Mutating a minibinder against a bacterial DUF3179 domain-containing protein

Our target is a bacterial DUF3179 domain-containing protein, with this sequence: MTTKKRYEILTSLPTYGPMYVPVTDNGEPFYSEGFPVRFYKTDQTEWVVNFQPGWTELKQIIEFEKTQNLLIIACGTCYLMNPNETKPIEVFGVGYSDIFKASKDRLVFQDQTDLTIIEPDGTHWNTERISWDGLAEINVENNLVSGLAYNPMPDSDEWVEFKYDLDTKTLTGGSYYSFENKKPWWKIW

The minibinder starts as: MSRRARRRYRRLKRKSEEARELLREAFEEEGFEYLSEEEILASPELLYAFFDLLAEVEKELKRRR

Predicted starting complex, target first:
Amino acid sequence: MTTKKRYEILTSLPTYGPMYVPVTDNGEPFYSEGFPVRFYKTDQTEWVVNFQPGWTELKQIIEFEKTQNLLIIACGTCYLMNPNETKPIEVFGVGYSDIFKASKDRLVFQDQTDLTIIEPDGTHWNTERISWDGLAEINVENNLVSGLAYNPMPDSDEWVEFKYDLDTKTLTGGSYYSFENKKPWWKIW
Amino acid sequence: MSRRARRRYRRLKRKSEEARELLREAFEEEGFEYLSEEEILASPELLYAFFDLLAEVEKELKRRR
């Protein structure tokens, strides 16, 4: 079988050859050095993209064999790309800081307040909010995600456990609650 | 006091002029513009509202990027 390379992560933007294509969340131009990637197209041509980075240091590219699409994680922002086309299929996130493997070829992306789950076909969904600020000590075993969620306290920082079942989409624990939905039992309306 | 809340707020302000403007607008809408950081961070209800406000500003910045 061929060992055909589909992409190459670059250390810097090229100074020679065809102009790179800036790709941003909102479609506006981006002129700083971001996350540069060279794509090798199926017609044997190539092109360079400069992805606008997010707010973390997470840099990774994930391939989806069924669709031949690539998920570019540019410093915490995700760009779902068909490498033969300059416009992203989808752009999401800004603060993804880590990635974990789960059962059924799913991926768990860690954000500040919740989780994003990437399905093997490249679609994604979000859990409800788990934390007021930050998730820590994430561990994934098959369909069960566990970790700590931050609960702000005036005189200390509190970290409480959470567990999230990816199959039933059920959250246990966590620190977040909405004041608008939290009523004492004696308050009917 | 929650040092984490203060650190998060300051980090968000440093991201861009747009972030600072959004924070200012959000503070005005929530009535926080006349409160000091110490006052916000000392009350549980204000602290929770503050983290909610920060999350909304981050979401809006993401939408505008």
């Amino acid at each position: 079988m061929t060992t055909k390379k589909r992409y190459e992560i670059l250390t810097s933007l090229p100074t020679y050859g065809p102009m790179y294509v800036p790709v941003t969340d909102n479609g506006e131009p981006f002129y700083s050095e971001g996350f540069p990637v060279r794509f090798y197209k199926t017609d044997q041509t190539e092109w360079v993209v400069n992805f606008q980075p997010g707010w973390t240091e997470l840099k990774q590219i994930i391939e989806f064999e069924k669709t031949q699409n690539l998920l570019i994680i540019a410093c915490g922002t995700c760009y779902l790309m068909n490498p033969n086309e300059t416009k992203p299929i989808e752009v999401f996130g800004v603060g993804y800081s880590d990635i974990f493997k789960a059962s059924k070829d799913r991926l768990v992306f860690q954000d500040q307040t919740d989780l994003t789950i990437i399905e093997p076909d490249g679609t994604h969904w979000n859990t409800e909010r788990i934390s007021w600020d930050g998730l820590a000590e994430i561990n994934v075993e098959n369909n069960l995600v566990s970790g700590l969620a931050y609960n702000p306290m005036p005189d200390s920082d509190e970290w409480v456990e959470f567990k999230y079942d990816l199959d039933t989409k059920t959250l246990t624990g966590g620190s977040y609650y909405s004041f608008e939905n939290k009523k004492p039992w004696w308050k009917i309306w | 006091m929650s040092r984490r809340a203060r650190r998060r707020y300051r980090r968000l302000k440093r991201k861009s002029e747009e972030a600072r403007e959004l924070l200012r607008e959000a503070f005005e809408e929530e009535g926080f513009e006349y409160l000091s950081e110490e006052e916000i961070l000392a009350s549980p209800e204000l602290l929770y509202a503050f983290f909610d406000l920060l999350a909304e500003v981050e979401k809006e910045l993401k939408r505008r990027r």

Every structure and outcome here is predicted rather than measured, so real binding may differ.

We begin with A42S+F51Y, and the binder is predicted to bind better. Position 42 only grazes target P154 with either side chain. F51, on the binder's fourth helix, rests against target D133, Y150 and P152. Tyrosine keeps those contacts, adds target W132 and hydrogen-bonds to D133. That looks useful, but the mutations arrive together, so neither gets sole credit. Both enter the working design.

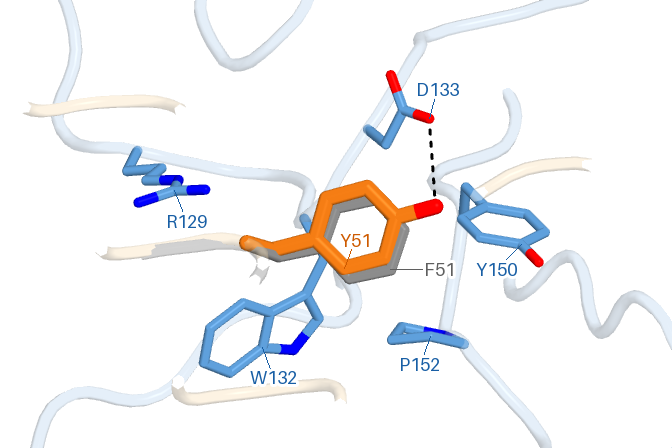
F51Y beside target W132, D133 and Y150, with the old side chain gray, the new one orange and target residues blue. Throughout, dashed lines are the polar contacts of just the one model drawn; a bond that most other predictions lack is treated as absent in the text.

Next comes P44F, and predicted affinity falls sharply. Proline, early in the fourth helix, lies against target P154. With phenylalanine the binder cannot be placed reliably, leaving no contacts to explain the loss. We keep proline.

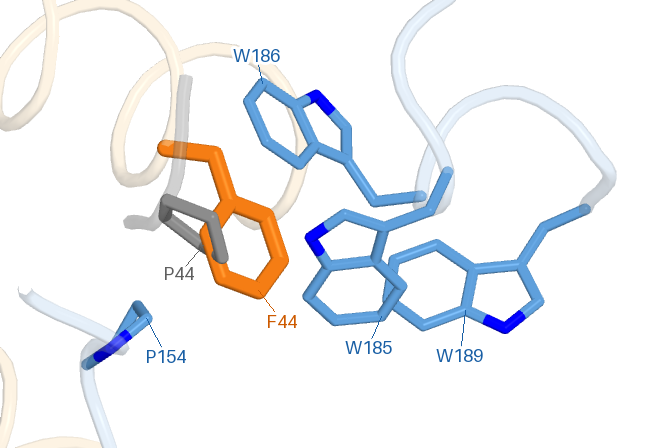
P44F with target P154, W185, W186 and W189.

E58D scores below the working design. Both acids touch target W55 from the fourth helix, but with the shorter one, hydrogen bonds disappear elsewhere, from binder Y51 to target D133 and from binder R65 to target T77. The cost may therefore be indirect.

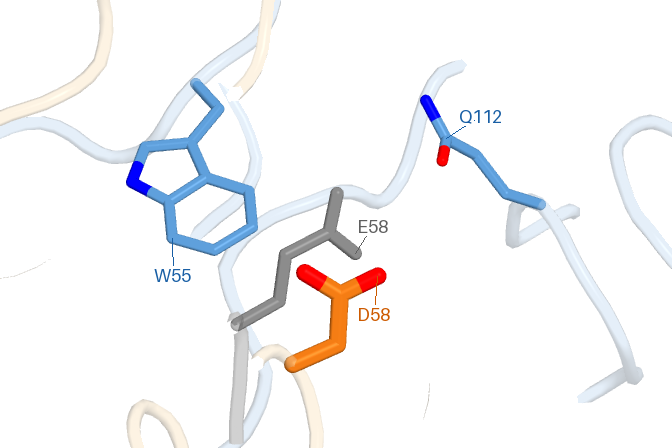
E58D with target W55 and Q112.

At the same position, E58W is predicted to bind more weakly. We might imagine its ring stacking on target W55, where glutamate sits, but no trustworthy arrangement emerges. Glutamate stays.

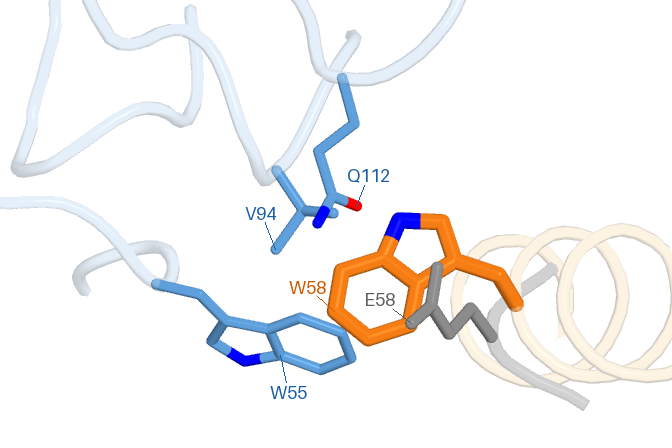
E58W with target W55, V94 and Q112.

On the first helix, R4K is predicted to bind far worse. Arginine forms a salt bridge with target D133, hydrogen-bonds to its backbone and leans on target Y150 and W159. With lysine, the binding geometry is uncertain. Charge alone seems insufficient, perhaps because arginine's flat tip can both donate hydrogen bonds and lie against rings.

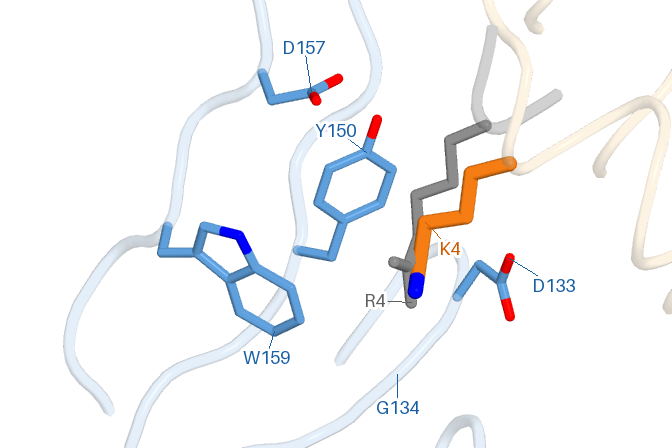
R4K with target D133, Y150 and W159.

L47K scores far below the working design. Leucine, on the fourth helix, covers target P152 and M153, whereas the lysine variant yields no dependable structure of the complex. A charge plausibly suits that nonpolar patch poorly, and leucine remains.

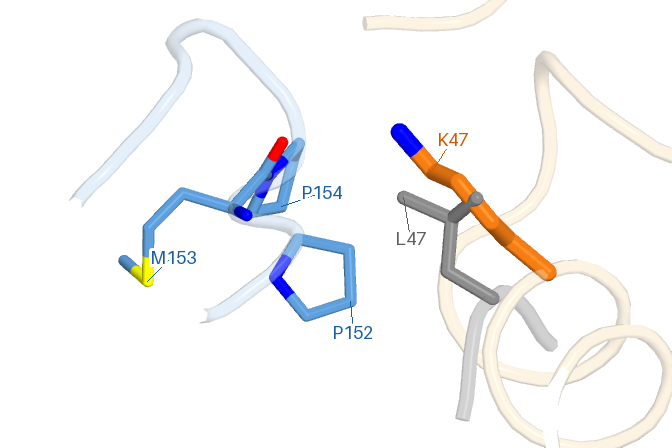
L47K with target P152, M153 and P154.

Now we take P44K, and predicted affinity rises sharply. The contact moves from target P154 to M153, which lysine's long hydrocarbon stem may suit, though this hardly explains so large a gain. Binder Y51 also loses its hydrogen bond to target D133, so that bond appears dispensable. K44 joins the working design.

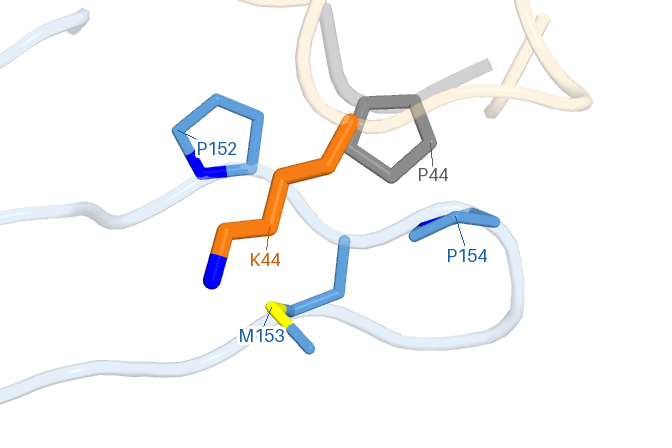
P44K with target P152, M153 and P154.

R4F+K15V, both on the first helix, is predicted to bind much more weakly. Valine retains lysine's contact with target W55, but phenylalanine finds no lasting partner, giving up arginine's hold on target D133, Y150 and W159. Binder D52 also loses a hydrogen bond to target Y176. Given R4K, losing arginine is the likelier cause, although this step cannot separate the mutations.

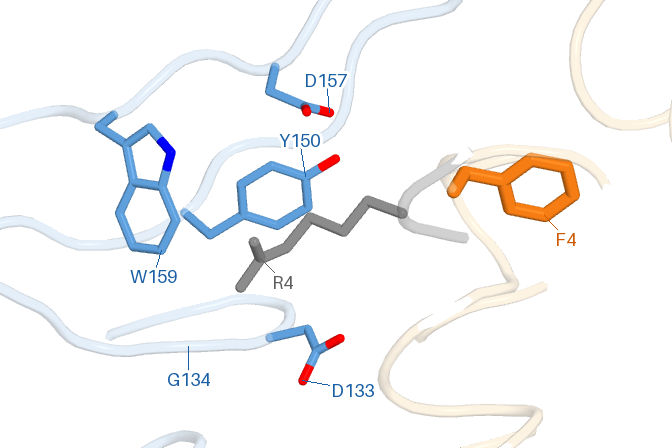
R4F with target D133, Y150 and W159.

With Y34M+E58D, predicted affinity falls. Y34, in a binder loop, only brushes target I188 and W189, while methionine settles against W189. D58 still meets target W55, but binder K15 no longer does. Since E58D is unfavorable alone, we learn little about methionine, and keep neither.

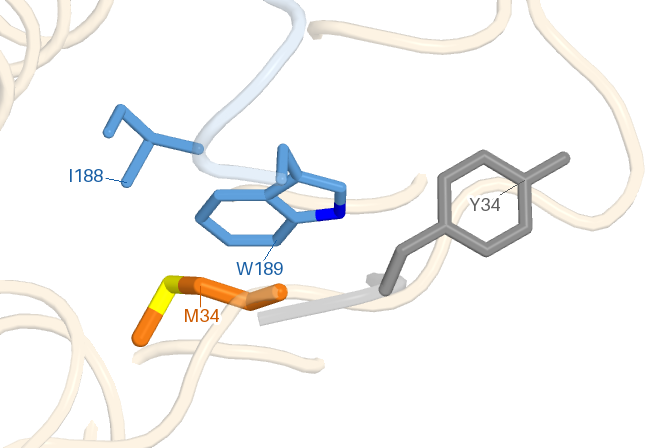
Y34M with target I188 and W189, the old binder overlaid on the new pose.

The next step, Y34R+L41I, is predicted to bind far worse. Arginine trades tyrosine's faint contacts for nothing consistent, and position 41, on the third helix, skims target P154 either way. Binder L35 and L46 leave target W186, while binder A49 reaches target W185. That rearranged packing may contribute, but we cannot assign it to either mutation.

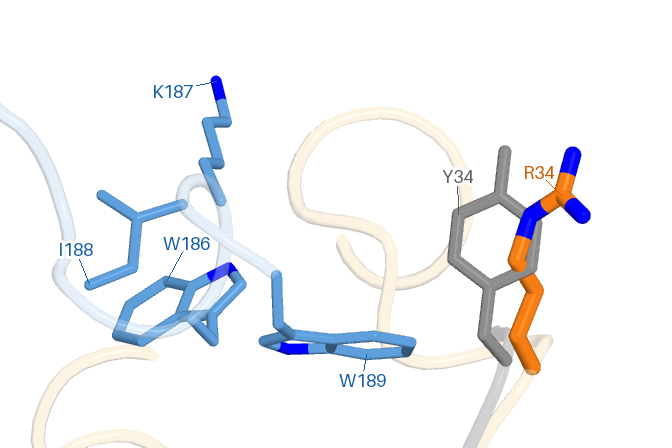
Y34R with target W186, K187, I188 and W189.

K15F scores below the working design. Phenylalanine keeps lysine's contact with target W55 and adds target V94, a reasonable nonpolar match. However, the binder shifts, gaining some contacts while its F32 and L35 leave target W186. The local gain may not repay that movement.

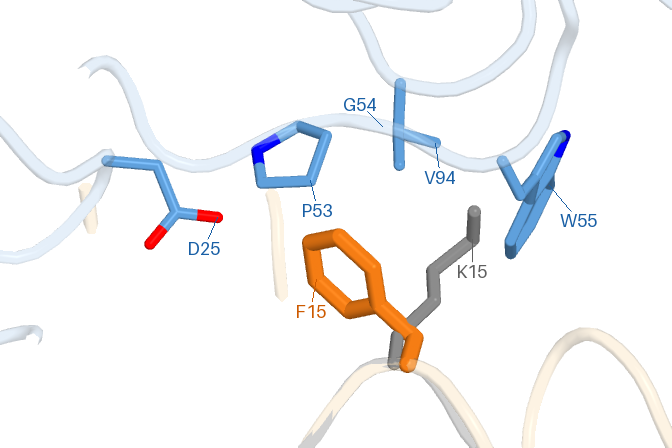
K15F with target W55 and V94, the old binder overlaid on the new pose.

In the binder's opening loop, S2N is predicted to bind more tightly. Serine scarcely reaches target Y150. Asparagine hydrogen-bonds to target Y150 and D157 and to the backbone of M153 and S156, while its own backbone pairs with that of target P154. Its longer side chain, both donor and acceptor, seems to suit these polar groups well enough to outweigh lost contacts with target W186. We carry N2 forward.

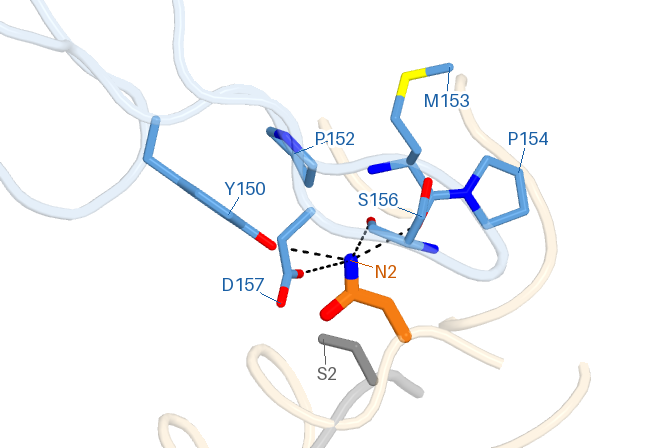
S2N with target Y150, M153, P154, S156 and D157.

For K15Y+R65L, predicted affinity falls. Tyrosine stays against target W55 and adds a hydrogen bond to it. At the binder's tail, leucine still meets target D25 and N26, but gives up arginine's salt bridge to D25, its hydrogen bond to the target P53 backbone and its contacts with target Q52 and V94. Those losses could explain the result, though tyrosine may share responsibility.

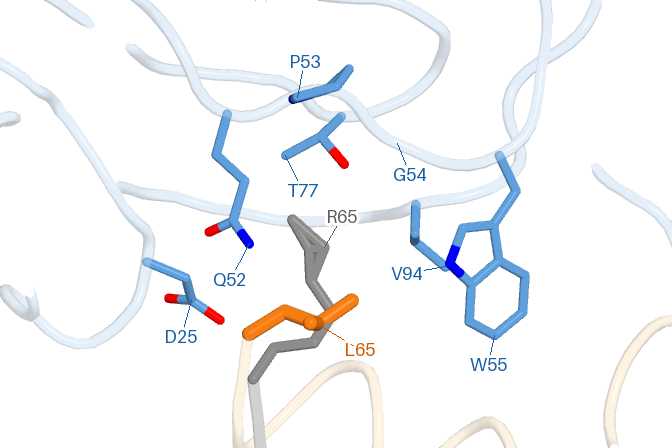
R65L with target D25, Q52, P53 and V94.

N2P+Y51F scores far below the working design. Proline, which cannot donate hydrogen bonds, replaces asparagine's network with simple contact against target P154. Phenylalanine keeps tyrosine's target neighbors, W132, D133, Y150 and P152. The contacts point toward position 2, but neither mutation is tested alone.

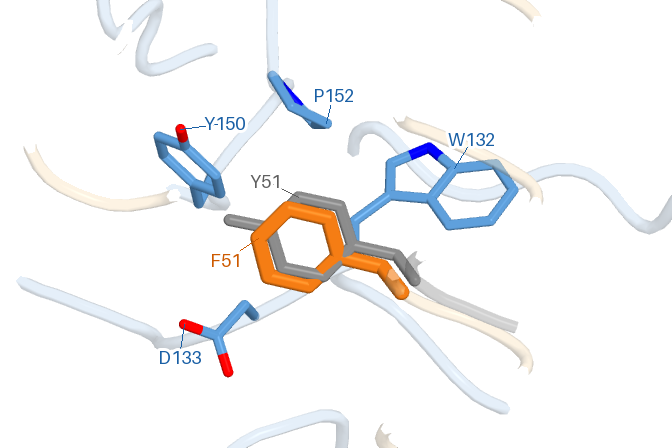
Y51F with target W132, D133, Y150 and P152.

R8W, on the first helix, is predicted to bind worse. Tryptophan touches target Q112 and D133 but cannot reproduce arginine's salt bridge to D133, and binder N2 loses its hydrogen bonds to target S156 and D157. Bulk appears a poor substitute for charge here.

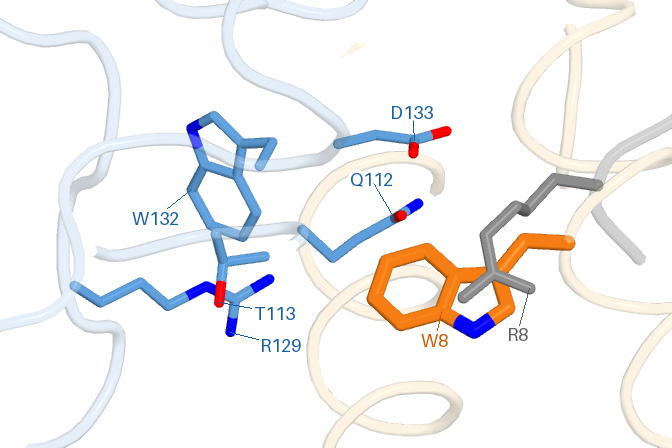
R8W with target Q112, W132 and D133.

Our best design thus carries S2N+A42S+P44K+F51Y and is predicted to bind far better than the start, with a confidently modelled interface. Its sequence is: MNRRARRRYRRLKRKSEEARELLREAFEEEGFEYLSEEEILSSKELLYAFYDLLAEVEKELKRRR

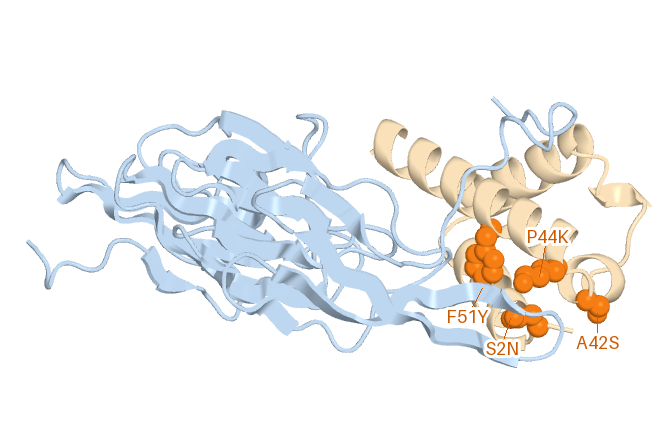
The whole final complex, with the target pale blue, the binder pale orange and side chains that differ from the start as orange spheres.

So what does this target want? The predictions favor a nonpolar and aromatic center, with binder L47 against target P152 and M153, and binder Y48 and Y51 against target W132 and P152. Around it they favor matched charges: binder arginines at 4 and 8 for target D133, binder D52 for target R129, and probably arginine at 65 for target D25. Y48 and D52 are never varied, so their case rests on contacts alone.

The predictions also prefer asparagine at binder position 2 for hydrogen bonding, lysine at 44 beside target M153, and binder K15 and E58 beside target W55. They argue against replacing R4, even with lysine, putting lysine at 47, shortening E58, or assuming that an aromatic ring at 8, 15, 44 or 58 will help simply because it offers more surface.